# Substitutions in a minibinder directed at a Streptomycetaceae HNH endonuclease

A tryptophan on one of the target's helices was the most distinctive residue of the site, which also included leucines, alanines and arginines. The target was an HNH endonuclease from Streptomycetaceae, possibly a single domain of it, and the binder was a helical protein of 73 residues. All structures and outcomes were predicted computationally, and none was tested experimentally.

Target sequence: MKRPGNVLTAVLAAHGGRCACHGACGKTHTGDDERCNATHSAKNKPLLAAPQTPHASEVQNAAAPLAELRPWCWACWRDALAAERARVSEQRSQELADMQIDLFDIGTDTAA

Starting binder sequence: SREEIMEKYMQKAMELAKKVADKVKSREEYIKVVEDTVKEAKEGMKKYDKEIVEMFAIMFISNLRNNLPFMNQ

Predicted structure:
Amino acid sequence: MKRPGNVLTAVLAAHGGRCACHGACGKTHTGDDERCNATHSAKNKPLLAAPQTPHASEVQNAAAPLAELRPWCWACWRDALAAERARVSEQRSQELADMQIDLFDIGTDTAA
Amino acid sequence: SREEIMEKYMQKAMELAKKVADKVKSREEYIKVVEDTVKEAKEGMKKYDKEIVEMFAIMFISNLRNNLPFMNQ
Repeated sequence: MKRPGNVLTAVLAAHGGRCACHGACGKTHTGDDERCNATHSAKNKPLLAAPQTPHASEVQNAAAPLAELRPWCWACWRDALAAERARVSEQRSQELADMQIDLFDIGTDTAA
Repeated sequence: SREEIMEKYMQKAMELAKKVADKVKSREEYIKVVEDTVKEAKEGMKKYDKEIVEMFAIMFISNLRNNLPFMNQ
């Protein structure tokens, strides 16, 4: 059997021609299985091959193995990526704030 | 216009990906090229809003990977 000529074709063959978003984009999907209804159209609106779970880093998303790739419509992928970047930014801000608190506690000799 | 700039850089991303794809022979080279190109795009396109730069990066990566047969594994 002939292998597909590109990554997108392989992902569509493995997972179907429908966007895989179940709400990571922040929208409530009312379609079957509460999943986005966008479908692949090579001529009009082609789907993207992108990781099932977005990473904040472009390199990490680019490096995802073929098996982790799913079809995404542009709108859902863009919004899911933005949501993950916002989550990571908030987590990093909290970690830095915690580090500053730890340094202050060391300086005040609070029995620890 | 904003729409013209978006279309221009979408085309540039696709063209660059095709030119680069012939020179990328391994996953390691693919990762390095992606990292370098995204960094250069963020610097060279910083006068445009963030959406244009993000669209360029996504289109470049998608088209580059799609033109690398060894990434079908």

Each design carried one substitution in the template, meaning the best binder up to that point, and was compared with it.

## Met71 to Leu

Binder Met71, in the C-terminal loop, only grazed target Val7. With Leu in its place, computed binding went down. The complex could no longer be modelled with confidence, which the faint original contact did not explain.

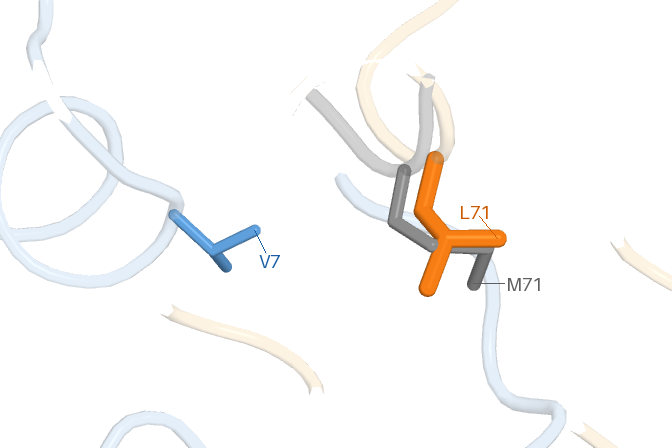
Met71 to Leu near target Val7, with the old side chain in gray, the new one in orange and target residues in blue. The close-ups each come from a single predicted structure, whose polar contacts are dashed; the text goes by what most predictions agree on, which may be fewer bonds.

## Glu54 to Lys

Glu54, in the binder's third helix, formed a salt bridge with target Arg85. Substituting Lys was predicted to strengthen binding greatly, and this design became the template.

Lys54 made only marginal contact with Arg85, and the binder shifted. Salt bridges from binder Lys42 to target Glu58 and from binder Glu51 to target Arg78 disappeared, while binder Met10, Met14 and Ile31 settled against target Trp74, Pro46 and Ala62, respectively. Releasing the link to Arg85 may have allowed a pose with better nonpolar packing.

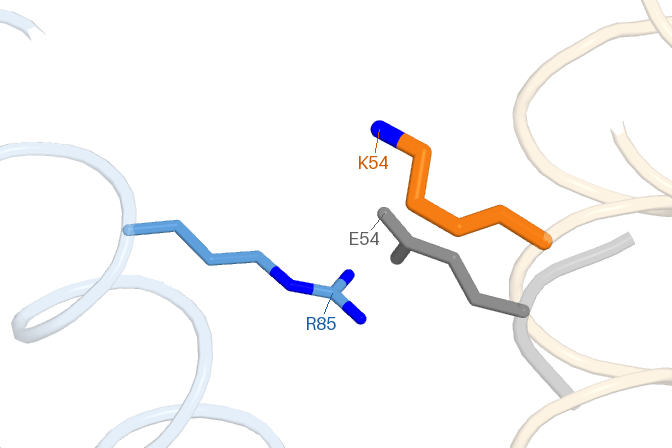
Glu54 to Lys beside target Arg85.

## Tyr30 to Phe

Tyr30, in the binder's second helix, lay against target Ala62 and hydrogen-bonded to its backbone. The change to Phe was predicted to be tolerated, and the template was kept. The ring still met Ala62 in a shifted pose, suggesting that the hydroxyl's hydrogen bond was dispensable or offset by rearranged contacts.

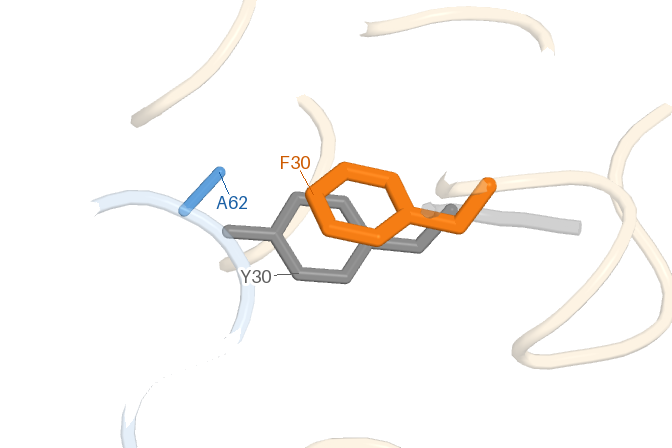
Tyr30 to Phe beside target Ala62.

## Met59 to Gly

Binder Met59, in the third helix, rested on target Trp74. The Gly design was expected to be a much weaker binder. Gly59 had no lasting target contact, and as the pose moved, binder Met10 and Met14 left target Trp74 and Pro46. Removing the side chain probably uncovered part of the indole ring, and glycine may also have loosened the helix.

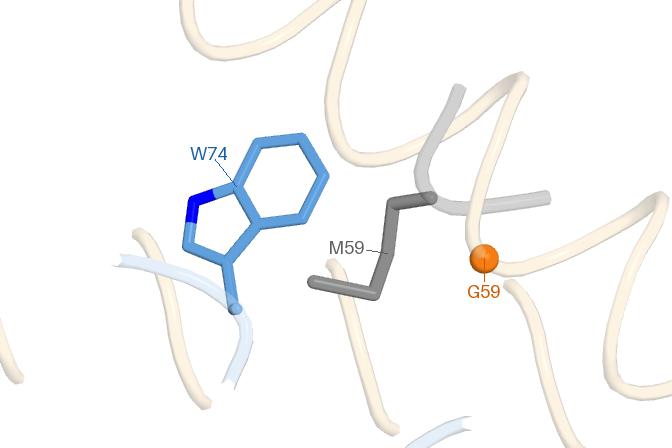
Met59 to Gly beside target Trp74.

## Leu68 to Ile

Leu68, in the binder's C-terminal loop, touched target Val7 and shared a main-chain hydrogen bond with it. Its isomer Ile brought a large predicted loss. The binder moved, and Ile68 made no persistent contact with the target. Branching next to the backbone may have disfavored the conformation needed to pair with Val7.

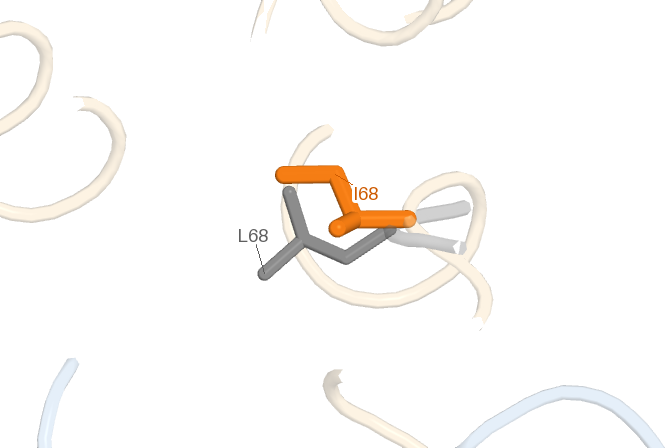
Leu68 to Ile, with the old binder superimposed on the new pose and no target residue near enough to draw.

## Ile58 to Met

Binder Ile58, in the third helix, contacted target Trp74 and Leu81. Met at this position was predicted to weaken binding. It kept Trp74 but exchanged Leu81 for target Glu58, and in the shifted pose the second helix lost contacts with target Val59 and Ala62. The compact, branched Ile probably fitted this hydrophobic patch better than a flexible chain.

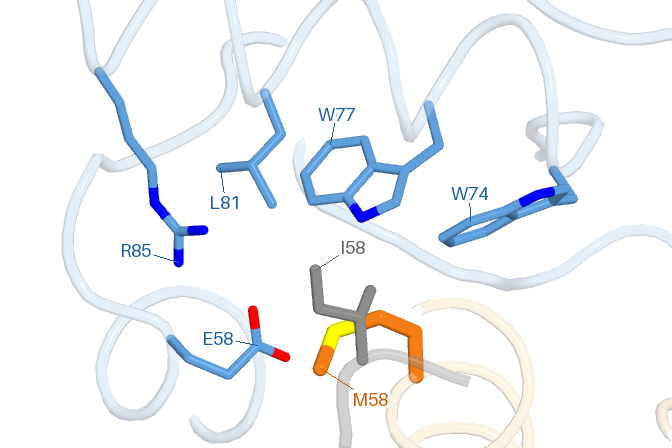
Ile58 to Met among target Glu58, Trp74, Trp77, Leu81 and Arg85.

## Arg65 to Gln

In the template, binder Arg65 reached from the third helix to target Ala49 and Leu69, hydrogen-bonding to the Ala49 backbone. Computed binding went down with Gln, which retained only the Leu69 contact. The shorter, neutral side chain apparently could not reproduce arginine's interaction with the target strand.

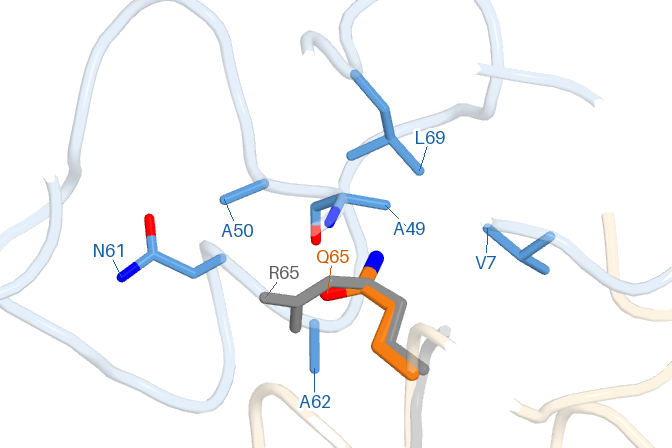
Arg65 to Gln among target Val7, Ala49, Ala50, Asn61, Ala62 and Leu69.

## Asn66 to Tyr

Binder Asn66, near the end of the third helix, touched target Leu8, paired with it through the main chain and hydrogen-bonded to the backbones of target Leu47 and Ala49. Tyr was predicted to be highly damaging.

The ring contacted target Asn6, Val7, Leu8 and Ala49, and a hydrogen bond to Ala49 remained, but those to Leu8 and Leu47 were lost as the binder shifted. The added surface apparently could not replace a small amide fitted closely to the target backbone.

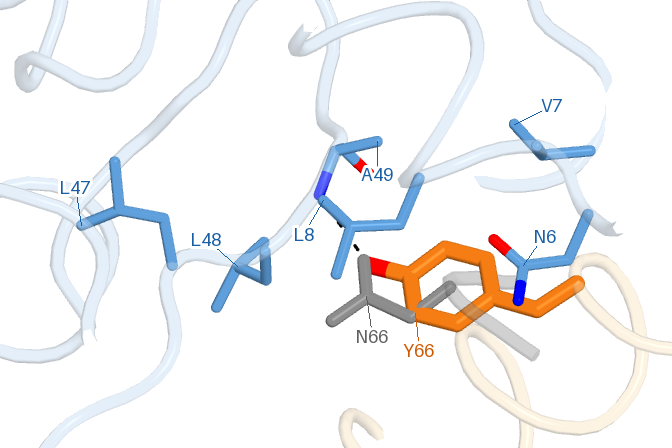
Asn66 to Tyr among target Asn6, Val7, Leu8, Leu47, Leu48 and Ala49.

## Glu35 to Trp

Glu35, in the binder's second helix, leaned on target Val59. Introducing Trp sent computed binding sharply down and left no reliable placement for the binder. Although valine is a nonpolar neighbor, a rigid indole may have been too large for the available space.

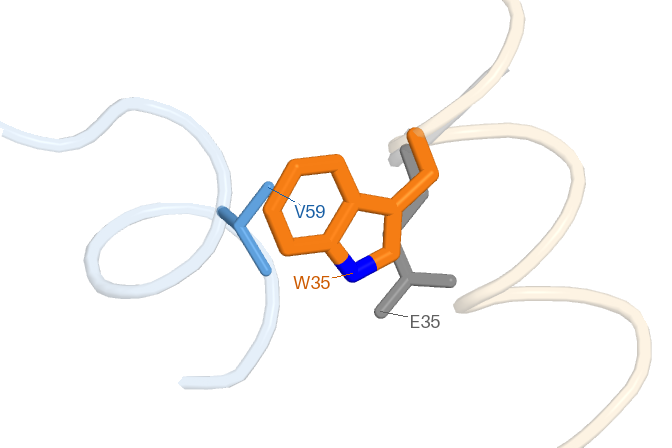
Glu35 to Trp beside target Val59.

## Asn66 to Phe

Binder Asn66, which linked the backbones of target Leu8, Leu47 and Ala49, was next replaced with Phe. The result was a large predicted loss, with no dependable model of the complex. Phe shares the bulk of Tyr and has no side-chain hydrogen-bonding group, so both designs suggested that a ring was a poor match for this site.

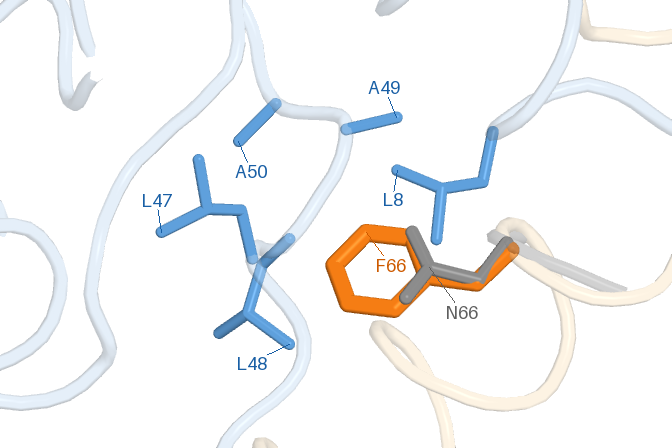
Asn66 to Phe, superimposed on the template's pose, with target Leu8, Leu47, Leu48, Ala49 and Ala50.

## Ser62 to Asn

Binder Ser62, in the third helix, sat against target Leu48. The Asn design was expected to be a weaker binder. Asn62 kept that contact and added a hydrogen bond to the target Ala49 backbone, but the pose shifted, separating binder Ile31, Glu35 and Ile58 from target Ala62, Val59 and Leu81, respectively. Accommodating the larger polar group probably cost more than the new bond returned.

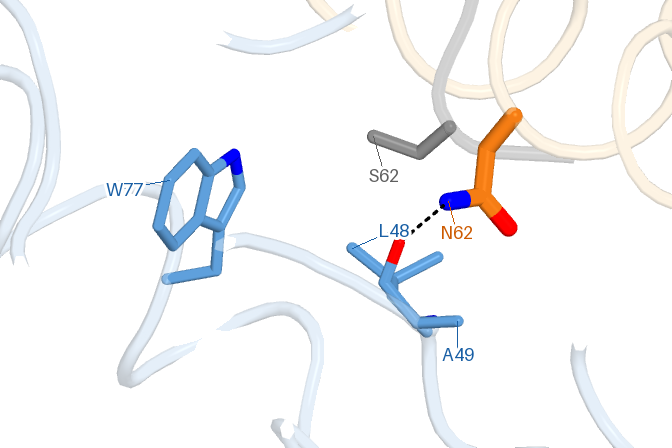
Ser62 to Asn near target Leu48, Ala49 and Trp77.

## Met6 to Lys

Met6, in the binder's first helix, had no regular contact with the target. Lys left computed binding essentially unchanged and was not carried forward. It also stayed clear of the target, consistent with a position outside the interface.

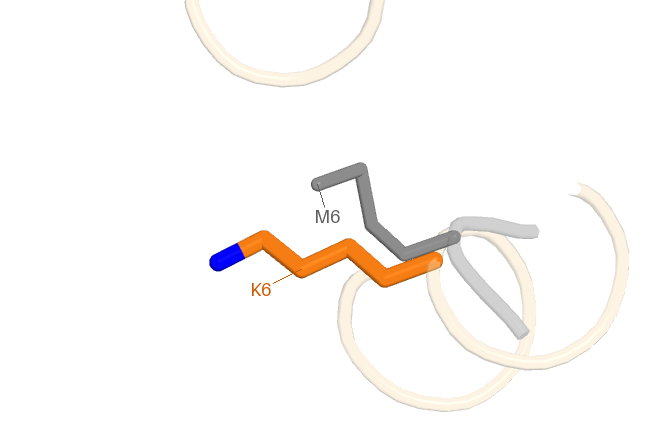
Met6 to Lys, with no target residue near enough to draw.

## Val34 to Lys

Binder Val34, in the second helix, nestled against target Val59 and Ala62. Lys was predicted to weaken binding severely, and the binder's position became uncertain. A long, charged side chain was probably difficult to bury against these small nonpolar residues.

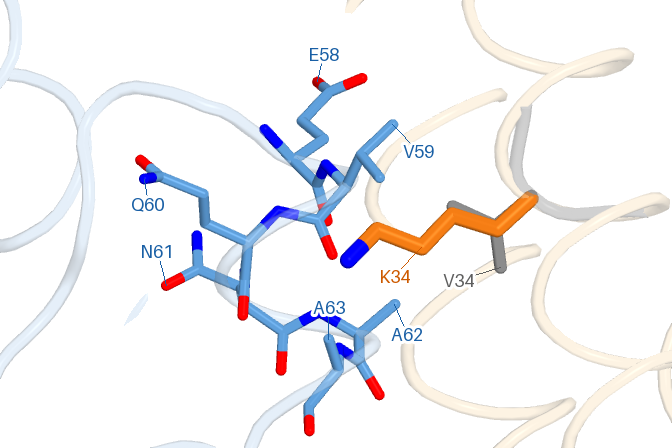
Val34 to Lys, superimposed on the template's pose, with target Glu58, Val59, Gln60, Asn61, Ala62 and Ala63.

## Ser62 to Ala

Binder Ser62, the neighbor of target Leu48, was next changed to Ala. This substitution was predicted to be advantageous, and the design became the template.

The Leu48 contact remained, while binder Met55 gained contact with target Arg78 and binder Ile31 lost target Ala63. A methyl group suits a leucine surface and favors helix formation. Together with the Asn result, this suggested a preference for a small nonpolar residue.

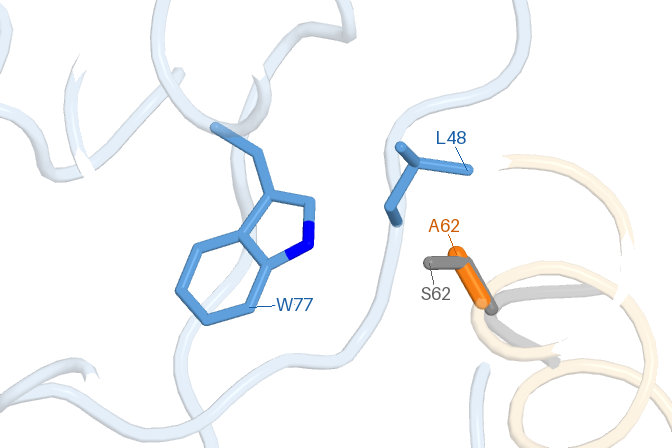
Ser62 to Ala near target Leu48 and Trp77.

## Tyr30 to Trp

Binder Tyr30, still touching target Ala62 and bonded to its backbone, was changed to Trp. There was no appreciable predicted gain or loss, so the template was retained. Trp30 preserved both interactions, and binder Arg27 and Ile31 gained packing against target Ala63. As with Phe, the position appeared to accept a different aromatic ring.

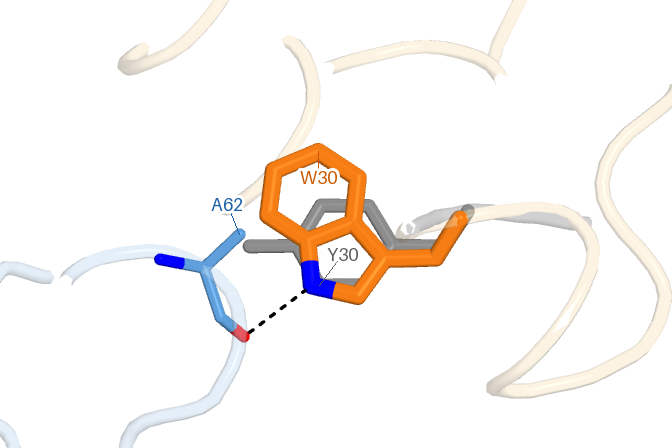
Tyr30 to Trp beside target Ala62.

## Ile61 to Lys

Ile61, in the binder's third helix, lay against target Glu58. With Lys, computed binding fell steeply. Lys61 still touched Glu58 but formed no salt bridge, and the shifted binder lost second-helix contacts with target Glu58, Ala62 and Ala63. The position probably called for hydrophobic packing despite the nearby acid.

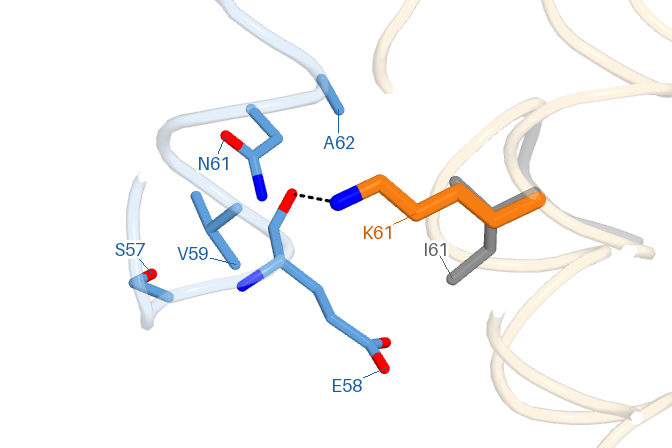
Ile61 to Lys among target Ser57, Glu58, Val59, Asn61 and Ala62.

## Lys54 to Asn

Binder Lys54 only brushed target Arg85. The design with Asn was expected to be a far weaker binder. Asn54 hydrogen-bonded to Arg85 and the pose shifted, restoring the salt bridge from binder Lys42 to target Glu58 but removing the packing gained by binder Met10, Met14 and Ile31. Both Glu and Asn thus engaged Arg85, and both may have held the binder in a less favorable orientation.

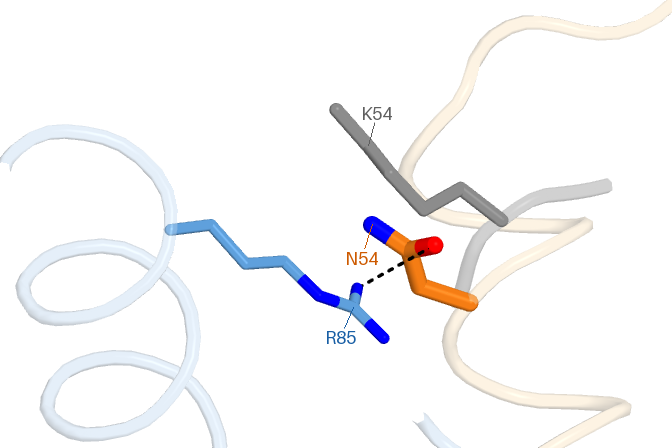
Lys54 to Asn beside target Arg85.

## The final design

The best design combined Glu54 to Lys with Ser62 to Ala. It was expected to be a much stronger binder than the starting sequence, and its interface was modelled with confidence.

Final binder sequence: SREEIMEKYMQKAMELAKKVADKVKSREEYIKVVEDTVKEAKEGMKKYDKEIVKMFAIMFIANLRNNLPFMNQ

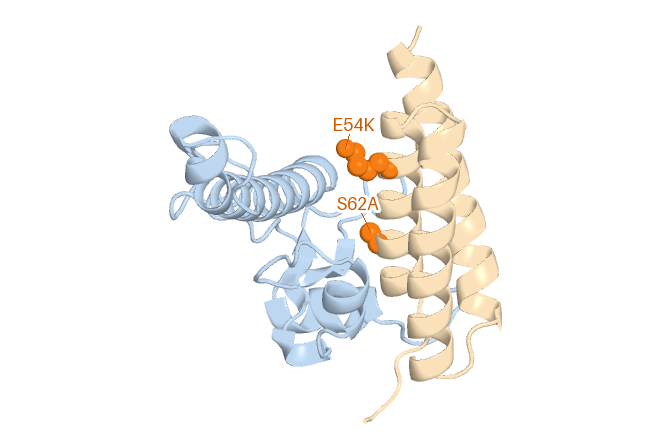
The final complex, with the target in pale blue, the binder in pale orange and the side chains that differ from the start as orange spheres.

## What the predictions favored at this target

The predictions favored hydrophobic cover for target Trp74, supplied by binder Met10, Met55, Ile58 and Met59, with Ile58 also reaching target Leu81. Along the target helix bearing Glu58, Val59 and Ala62, they favored compact nonpolar residues at binder positions 34 and 61 and accepted Tyr, Phe or Trp at 30. Against target Leu48, a small Ala was preferred at binder position 62.

The favored polar contacts were mainly with the target backbone: binder Arg65 with Ala49, binder Asn66 with Leu8, Leu47 and Ala49, and binder Leu68 with Val7. At binder position 54, Lys was preferred to residues that bonded to target Arg85.

The predictions argued against Lys at binder positions 34 and 61, large rings at 35 and 66, Gly at 59, Asn at 62 and Gln at 65. Even conservative substitutions of binder Ile58, Leu68 and Met71 were predicted to be damaging. A new hydrogen bond brought no predicted gain when it came at the expense of packing elsewhere.